Student: How does a binder grip a site where greasy side chains lie right beside charged ones? The target is a 4-vinyl reductase 4VR domain-containing protein from Nitrososphaera, and the starting design is a 67-residue minibinder.

Target: MPDGSADPLSVGSAENPFYHFSQKTKVIEDSAFNCRAILVNERFWNKIRSSILDLLKDAGPLVIYELGLECGFDMGFQGKTRAKTKGNAIDLFTYYVMMSGWGRFEVSELKLKDATPPRKATVKVYDSFFAKAAKSQTGNPSCFFLSGLLAGLAEGAFSTGYNCLETKCIAAGDDHCEFVLTRRPGD

Starting design: MTDEEKIEIVRKGIVALIFSRGILIFLLGEFKDSNPELAESLRAGIAAASEMIDALRKLRRELHDRQ

Predicted complex (target, then binder):
């Protein structure tokens, strides 16, 4: 630190406009969602994920997906409120997660000026934290939490239910993760 | 009861059902071959929990849209 190098634990820099670290309190504030944040790494996340999978076996992927959906719904609703339009909520989310180190996201067909929820959308994620963190698990698509989170995000933003299927995954040998959101019938 | 209180009750219900259904699915995987009568009861419980989660999520959207 005295030599002018960046503190490896510092947050709230120009590279991340949402996280603000106080040297006095040792607290990170998240200005995007008006809450406190903490930094966790892949070992922390993998331990939570693997504990659920180990305990619940065949039900583990679905439980992780559904918990992701609950988190995504909250983010989508909060983002809609802050962004004032449904399309801006997706842009805010995309920028927020990329600046937070989740990977590089490319989102199609979730932006509509007409407020009509899209029937289908595709999300590509390069260098995904979730897929890289899960690499020791299987050769199958394994990003259960992120799949659920994207479905919940769309539901929170558009007020209609979505299913999300991971169709390509880094853990399965693909060069990126790909998720297909489909609007649920009867919503 | 306020809409905010209803939303919190609905959220708790959804989370409780997610885990309860997960436990039923886990039990089904363990016993489907060795206890077919239990397996049938578990399938019925899983279907019911799924319908309740869907209904509660629809109610949550309705409550949020009133705000």

Tutor: It has to cover nonpolar surface while offering partners to nearby charges. On the binder's first helix, Ile18, Phe19, Ile25 and Phe26 lie against a patch that includes target Leu56, Ala59, Val63 and Leu67. Binder arginines meet target Glu66, Glu70 and Glu155, and the second helix also reaches target Phe73 and Phe77. All structures and outcomes here are computed, and it would take experiments to confirm them.

Student: What happens with binder Arg11 to Glu together with His64 to Tyr?

Tutor: Arg11 has no lasting contact with the target, while His64 rests against target Phe73 and Phe77. This mutant ranks better and becomes the running best. Tyr64 keeps both aromatic neighbours, Glu11 stays out of contact, and binder Arg61 now also touches Phe73. A larger ring may suit the aromatic patch, but either replacement could be responsible.

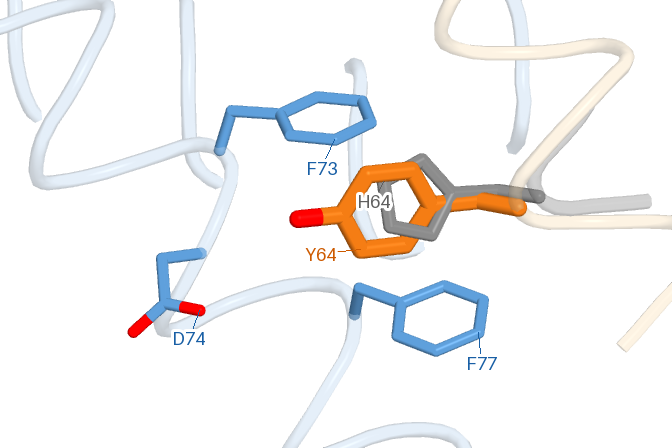
Binder His64 to Tyr beside target Phe73 and Phe77, with the old side chain gray, the new one orange and target residues blue. In every panel, a dashed line is a polar contact in that particular model; the text follows the consensus of the predictions, so the two can differ.

Student: And Ile25 to Leu with Arg61 to Glu?

Tutor: Ile25 touches target Ala59. Arg61 lies against target Phe73, Ser159 and Thr160 and forms a salt bridge with Glu155. The pair is predicted to diminish binding greatly and is dropped. The binder cannot be placed reliably, so its new contacts are unknown. Repulsion between Glu61 and target Glu155 is plausible, though Leu25 may contribute.

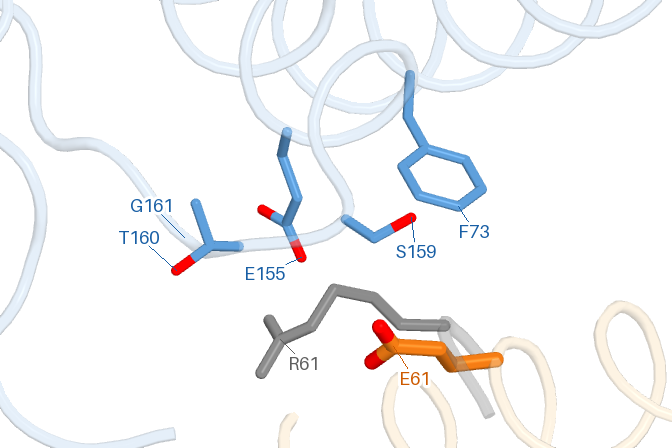
Binder Arg61 to Glu, with target Phe73, Glu155, Ser159 and Thr160.

Student: What about Arg61 to Leu with Asp65 to Tyr?

Tutor: Arg61 has those same partners, and Asp65 pairs with target Lys80 and hydrogen-bonds to Ser159. The mutant ranks worse, so neither replacement stays. Leu61 still touches target Phe73, Glu155 and Ser159. Tyr65 lies against target Phe77 and Lys80 and hydrogen-bonds to Ser159 and the Gly156 backbone. However, the salt bridges at both positions disappear, as does the one from binder Asp54 to target Arg184. The new packing probably cannot make up for the lost charge pairing.

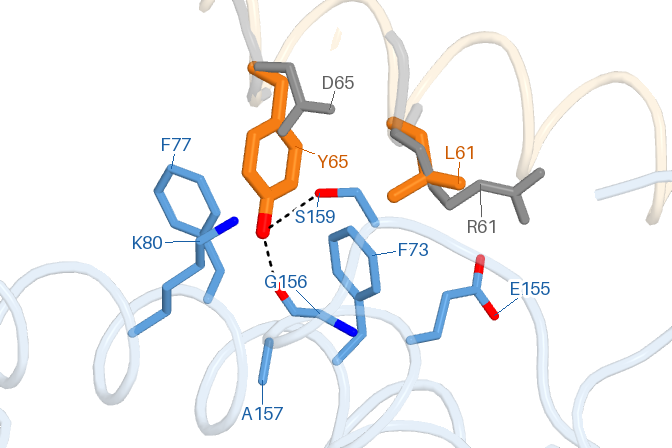
Binder Arg61 to Leu and Asp65 to Tyr, with target Phe73, Phe77, Lys80, Glu155 and Ser159.

Student: How does Arg57 to Ser fare?

Tutor: From the second helix, Arg57 forms salt bridges with target Glu66 and Glu70 and leans on Leu69. The mutant is predicted to bind far worse and is discarded. Ser57 only grazes target Glu155. Binder Ile14 and Ile18 also lose contact with Glu70, and binder Asp54 parts from target Arg184. This suggests that the long, positive arginine both satisfies the acids and helps seat the neighbouring helix.

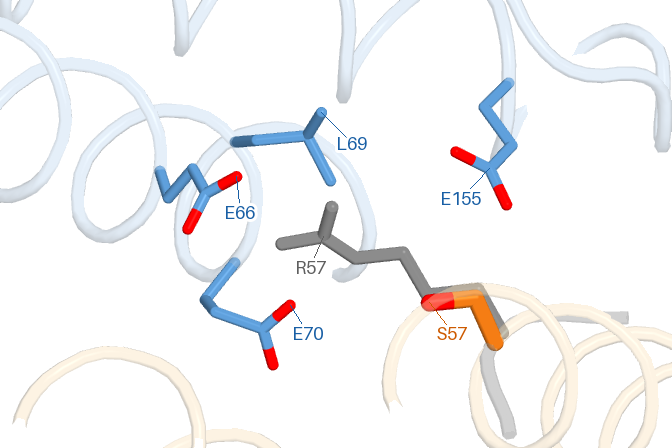
Binder Arg57 to Ser, with target Glu66, Leu69, Glu70 and Glu155.

Student: What does Leu24 to Asp do?

Tutor: Leu24, on the first helix, has no regular partner on the target. The replacement is predicted to boost binding, and it joins Glu11 and Tyr64 in the running best. Asp24 has no such partner either, so the contacts do not explain the gain.

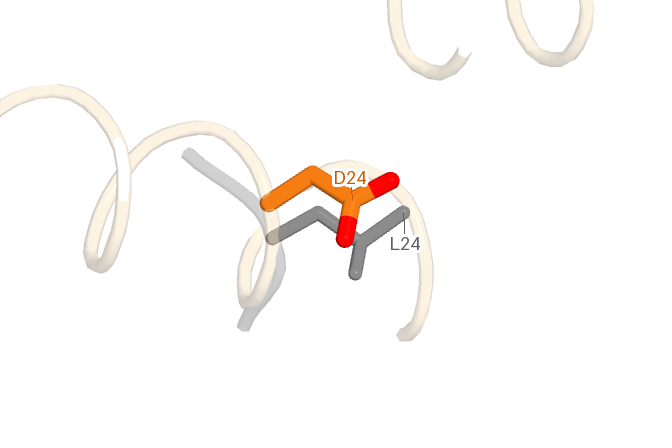
Binder Leu24 to Asp, with no target residue close enough to draw.

Student: And Leu59 to Arg?

Tutor: Leu59 is on the second helix and does not engage the target. The mutant ranks about the same, leaving the running best as it is. Arg59 finds no partner, which may be why the added charge makes little difference.

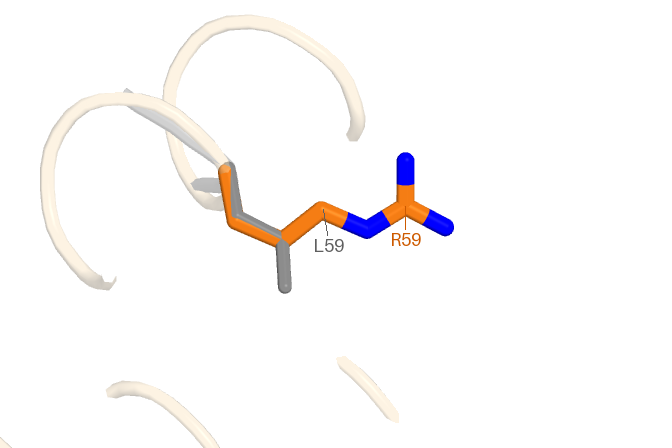
Binder Leu59 to Arg, with no target residue in drawing range.

Student: What comes of Pro36 to Ser?

Tutor: Pro36 sits early in the second helix, off the interface. The replacement is predicted to be harmless, but is not adopted. Ser36 also stays clear of the target, and the helix seems to tolerate either residue.

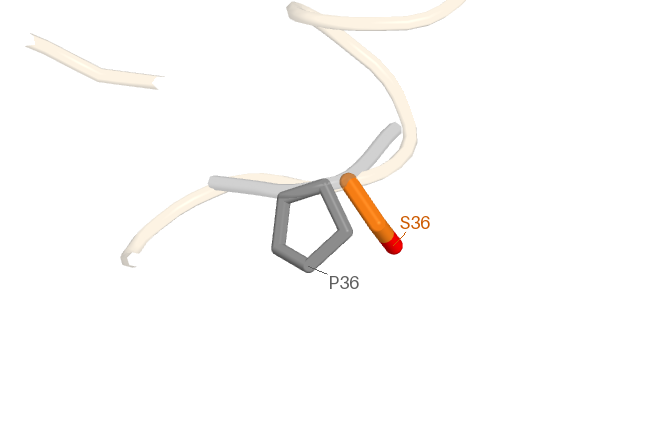
Binder Pro36 to Ser, with no target residue near enough to show.

Student: What about Asp65 to Ser?

Tutor: Asp65 has its salt bridge to target Lys80 and its hydrogen bond to Ser159. Predicted binding is essentially unchanged, and the running best keeps Asp65. Ser65 holds neither contact, so they appear dispensable. Polar contacts near a chain end may be worth little because water competes for them.

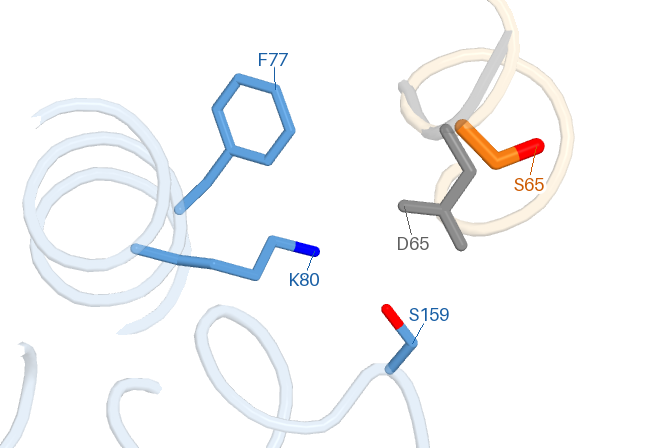
Binder Asp65 to Ser, with target Phe77, Lys80 and Ser159.

Student: How about Arg57 to Lys with Tyr64 to Ile?

Tutor: Arg57 holds target Glu66, Glu70 and Leu69, close to the like charge of target Arg184. Tyr64 covers target Phe73 and Phe77. This mutant ranks far worse and is set aside. No dependable bound arrangement emerges. Lysine keeps the charge but lacks arginine's broad hydrogen-bonding head, and isoleucine lacks a flat ring, so either loss could matter.

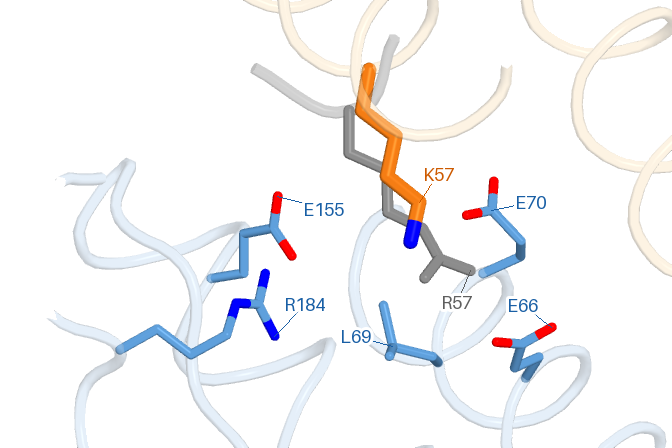
Binder Arg57 to Lys, with target Glu66, Leu69, Glu70 and Arg184.

Student: And Asp54 to Glu with Arg57 to Asn?

Tutor: Asp54 pairs with target Arg184, and Arg57 with target Glu66 and Glu70. Together the replacements are predicted to be very harmful, and neither is kept. The binder's position becomes uncertain. A short, neutral asparagine probably cannot serve those acids, in line with the serine result, although Glu54's share is unknown.

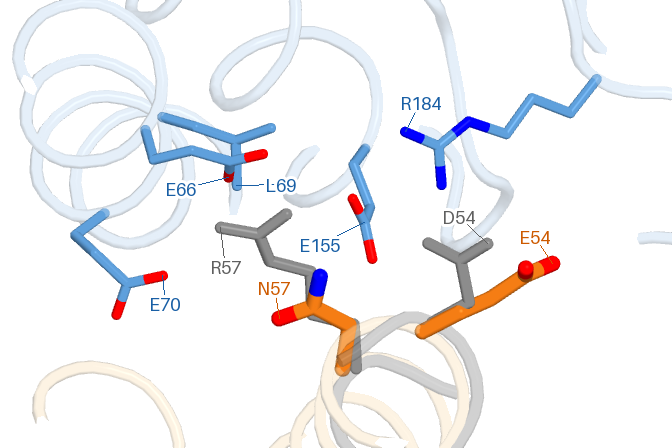
Binder Arg57 to Asn and Asp54 to Glu, with target Glu66, Glu70 and Arg184.

Student: What happens with Tyr64 to Pro?

Tutor: Tyr64 lies on target Phe73 and Phe77, near the end of the second helix. The mutant is predicted to bind much worse, so tyrosine stays. Pro64 merely brushes Phe77, while binder Asp65 trades target Lys80 and Ser159 for Phe77 and Thr81. Proline removes the aromatic surface and cannot donate a backbone hydrogen bond, so lost packing and a distorted helix are both likely causes.

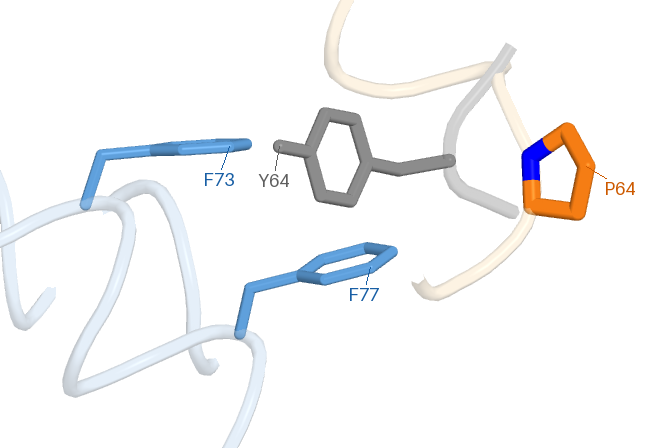
Binder Tyr64 to Pro, with target Phe73 and Phe77.

Student: What about Ala48 to Ser?

Tutor: Ala48, in the second helix, makes no persistent target contact. The mutant ranks roughly level with the running best and is not carried forward. Ser48 is likewise unengaged, so its hydroxyl presumably adds nothing to the interface.

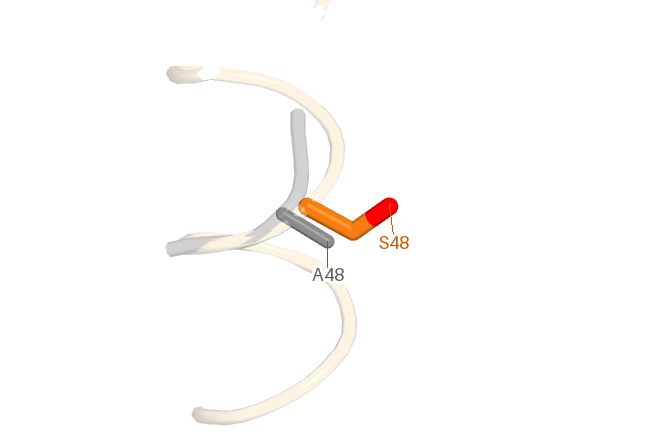
Binder Ala48 to Ser, with no target residue close enough to appear.

Student: And Ile14 to Asn with Arg57 to Leu?

Tutor: In the running best, Ile14 only skims target Glu70, while Arg57 bridges Glu66 and Glu70 and touches Leu69. The combination is predicted to diminish binding sharply and is rejected. There is no trustworthy placement from which to read contacts. Leucine cannot pair with the acids, which fits the other Arg57 mutants, but Asn14 may add to the damage.

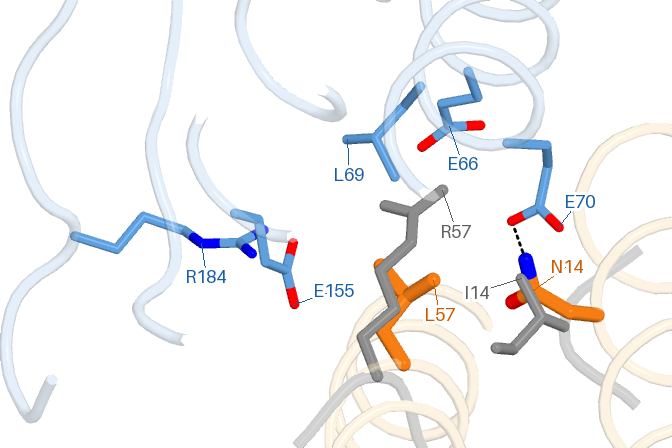
Binder Arg57 to Leu and Ile14 to Asn, with target Glu66, Leu69 and Glu70.

Student: How does Ile18 to Leu fare?

Tutor: Ile18, on the first helix, nestles against target Val63 and Glu66. This mutant ranks far worse, and isoleucine remains. Leu18 keeps Glu66 but loses Val63, and binder Phe19 comes away from target Val63 and Leu67. Leucine has the same atoms with different branching, so this patch seems to depend on shape as well as greasiness.

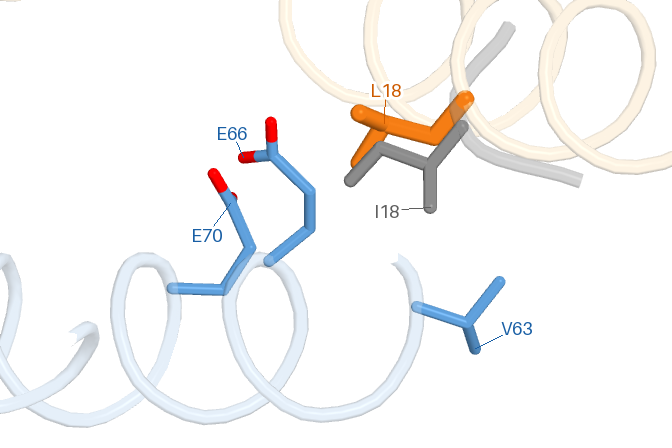
Binder Ile18 to Leu, with target Val63, Glu66 and Glu70.

Student: What of Phe31 to Leu with Gly45 to Ala?

Tutor: Neither Phe31 in the first helix nor Gly45 in the second holds on to the target. The mutant is predicted to bind about equally well, and the running best stands. The new residues also lie outside the interface, which probably accounts for the tolerance.

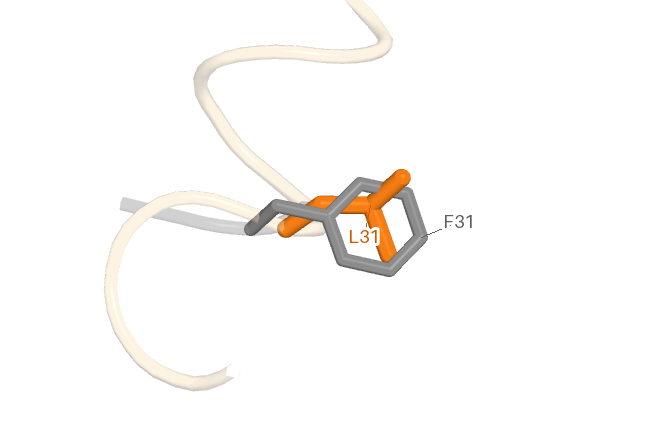
Binder Phe31 to Leu, with no target residue near enough to draw.

Student: And Ser50 to Ala with Glu51 to Gln?

Tutor: Both sit on the second helix without stable target contacts. The pair is predicted to be helpful and enters the running best. Ala50 and Gln51 gain no such contacts, so the cause is unclear. Alanine may steady the helix, or losing a negative charge may help near an acidic site, but the effects cannot be separated.

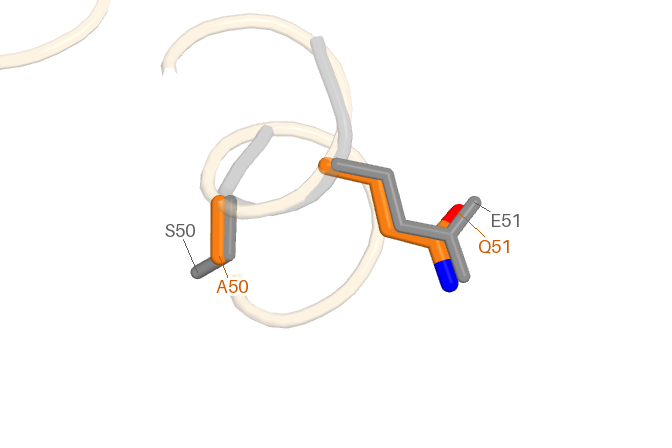
Binder Ser50 to Ala and Glu51 to Gln, with no target residue in drawing range.

Student: Which design is best overall?

Tutor: The one combining Arg11 to Glu, Leu24 to Asp, Ser50 to Ala, Glu51 to Gln and His64 to Tyr. It ranks far better than the start, and its interface is predicted with confidence. Of its new residues, only Tyr64 consistently touches the target.

Final design: MTDEEKIEIVEKGIVALIFSRGIDIFLLGEFKDSNPELAESLRAGIAAAAQMIDALRKLRRELYDRQ

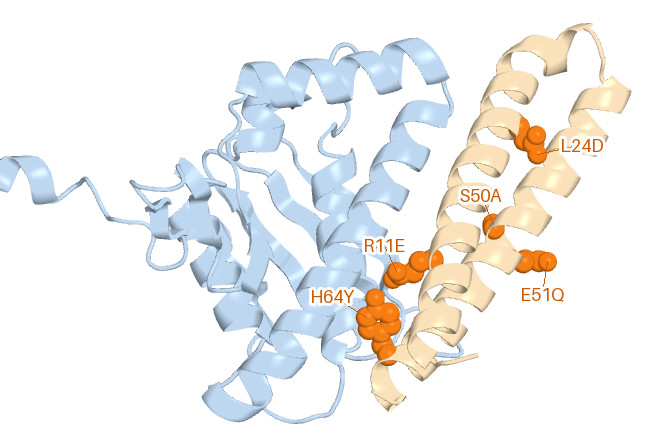
The whole final complex, with the target pale blue, the binder pale orange and side chains that differ from the start as orange spheres.

Student: So what does this target want from a binder?

Tutor: The predictions favor arginine at binder position 57 to span target Glu66 and Glu70, isoleucine at 18 to fit target Val63, and an aromatic ring at 64 against target Phe73 and Phe77. They also favor binder Arg61 opposite target Glu155, although that evidence comes only from paired replacements. Binder Ile14, Phe19, Ile25 and Phe26 add packing, and Arg21, Lys58 and Arg60 add salt bridges, but none is varied alone. Binder Asp65 looks less important, and positions outside the interface offer room for predicted gains. The changes to avoid are those that take positive charge away from the target's acids, alter the branching at position 18, or put proline at 64.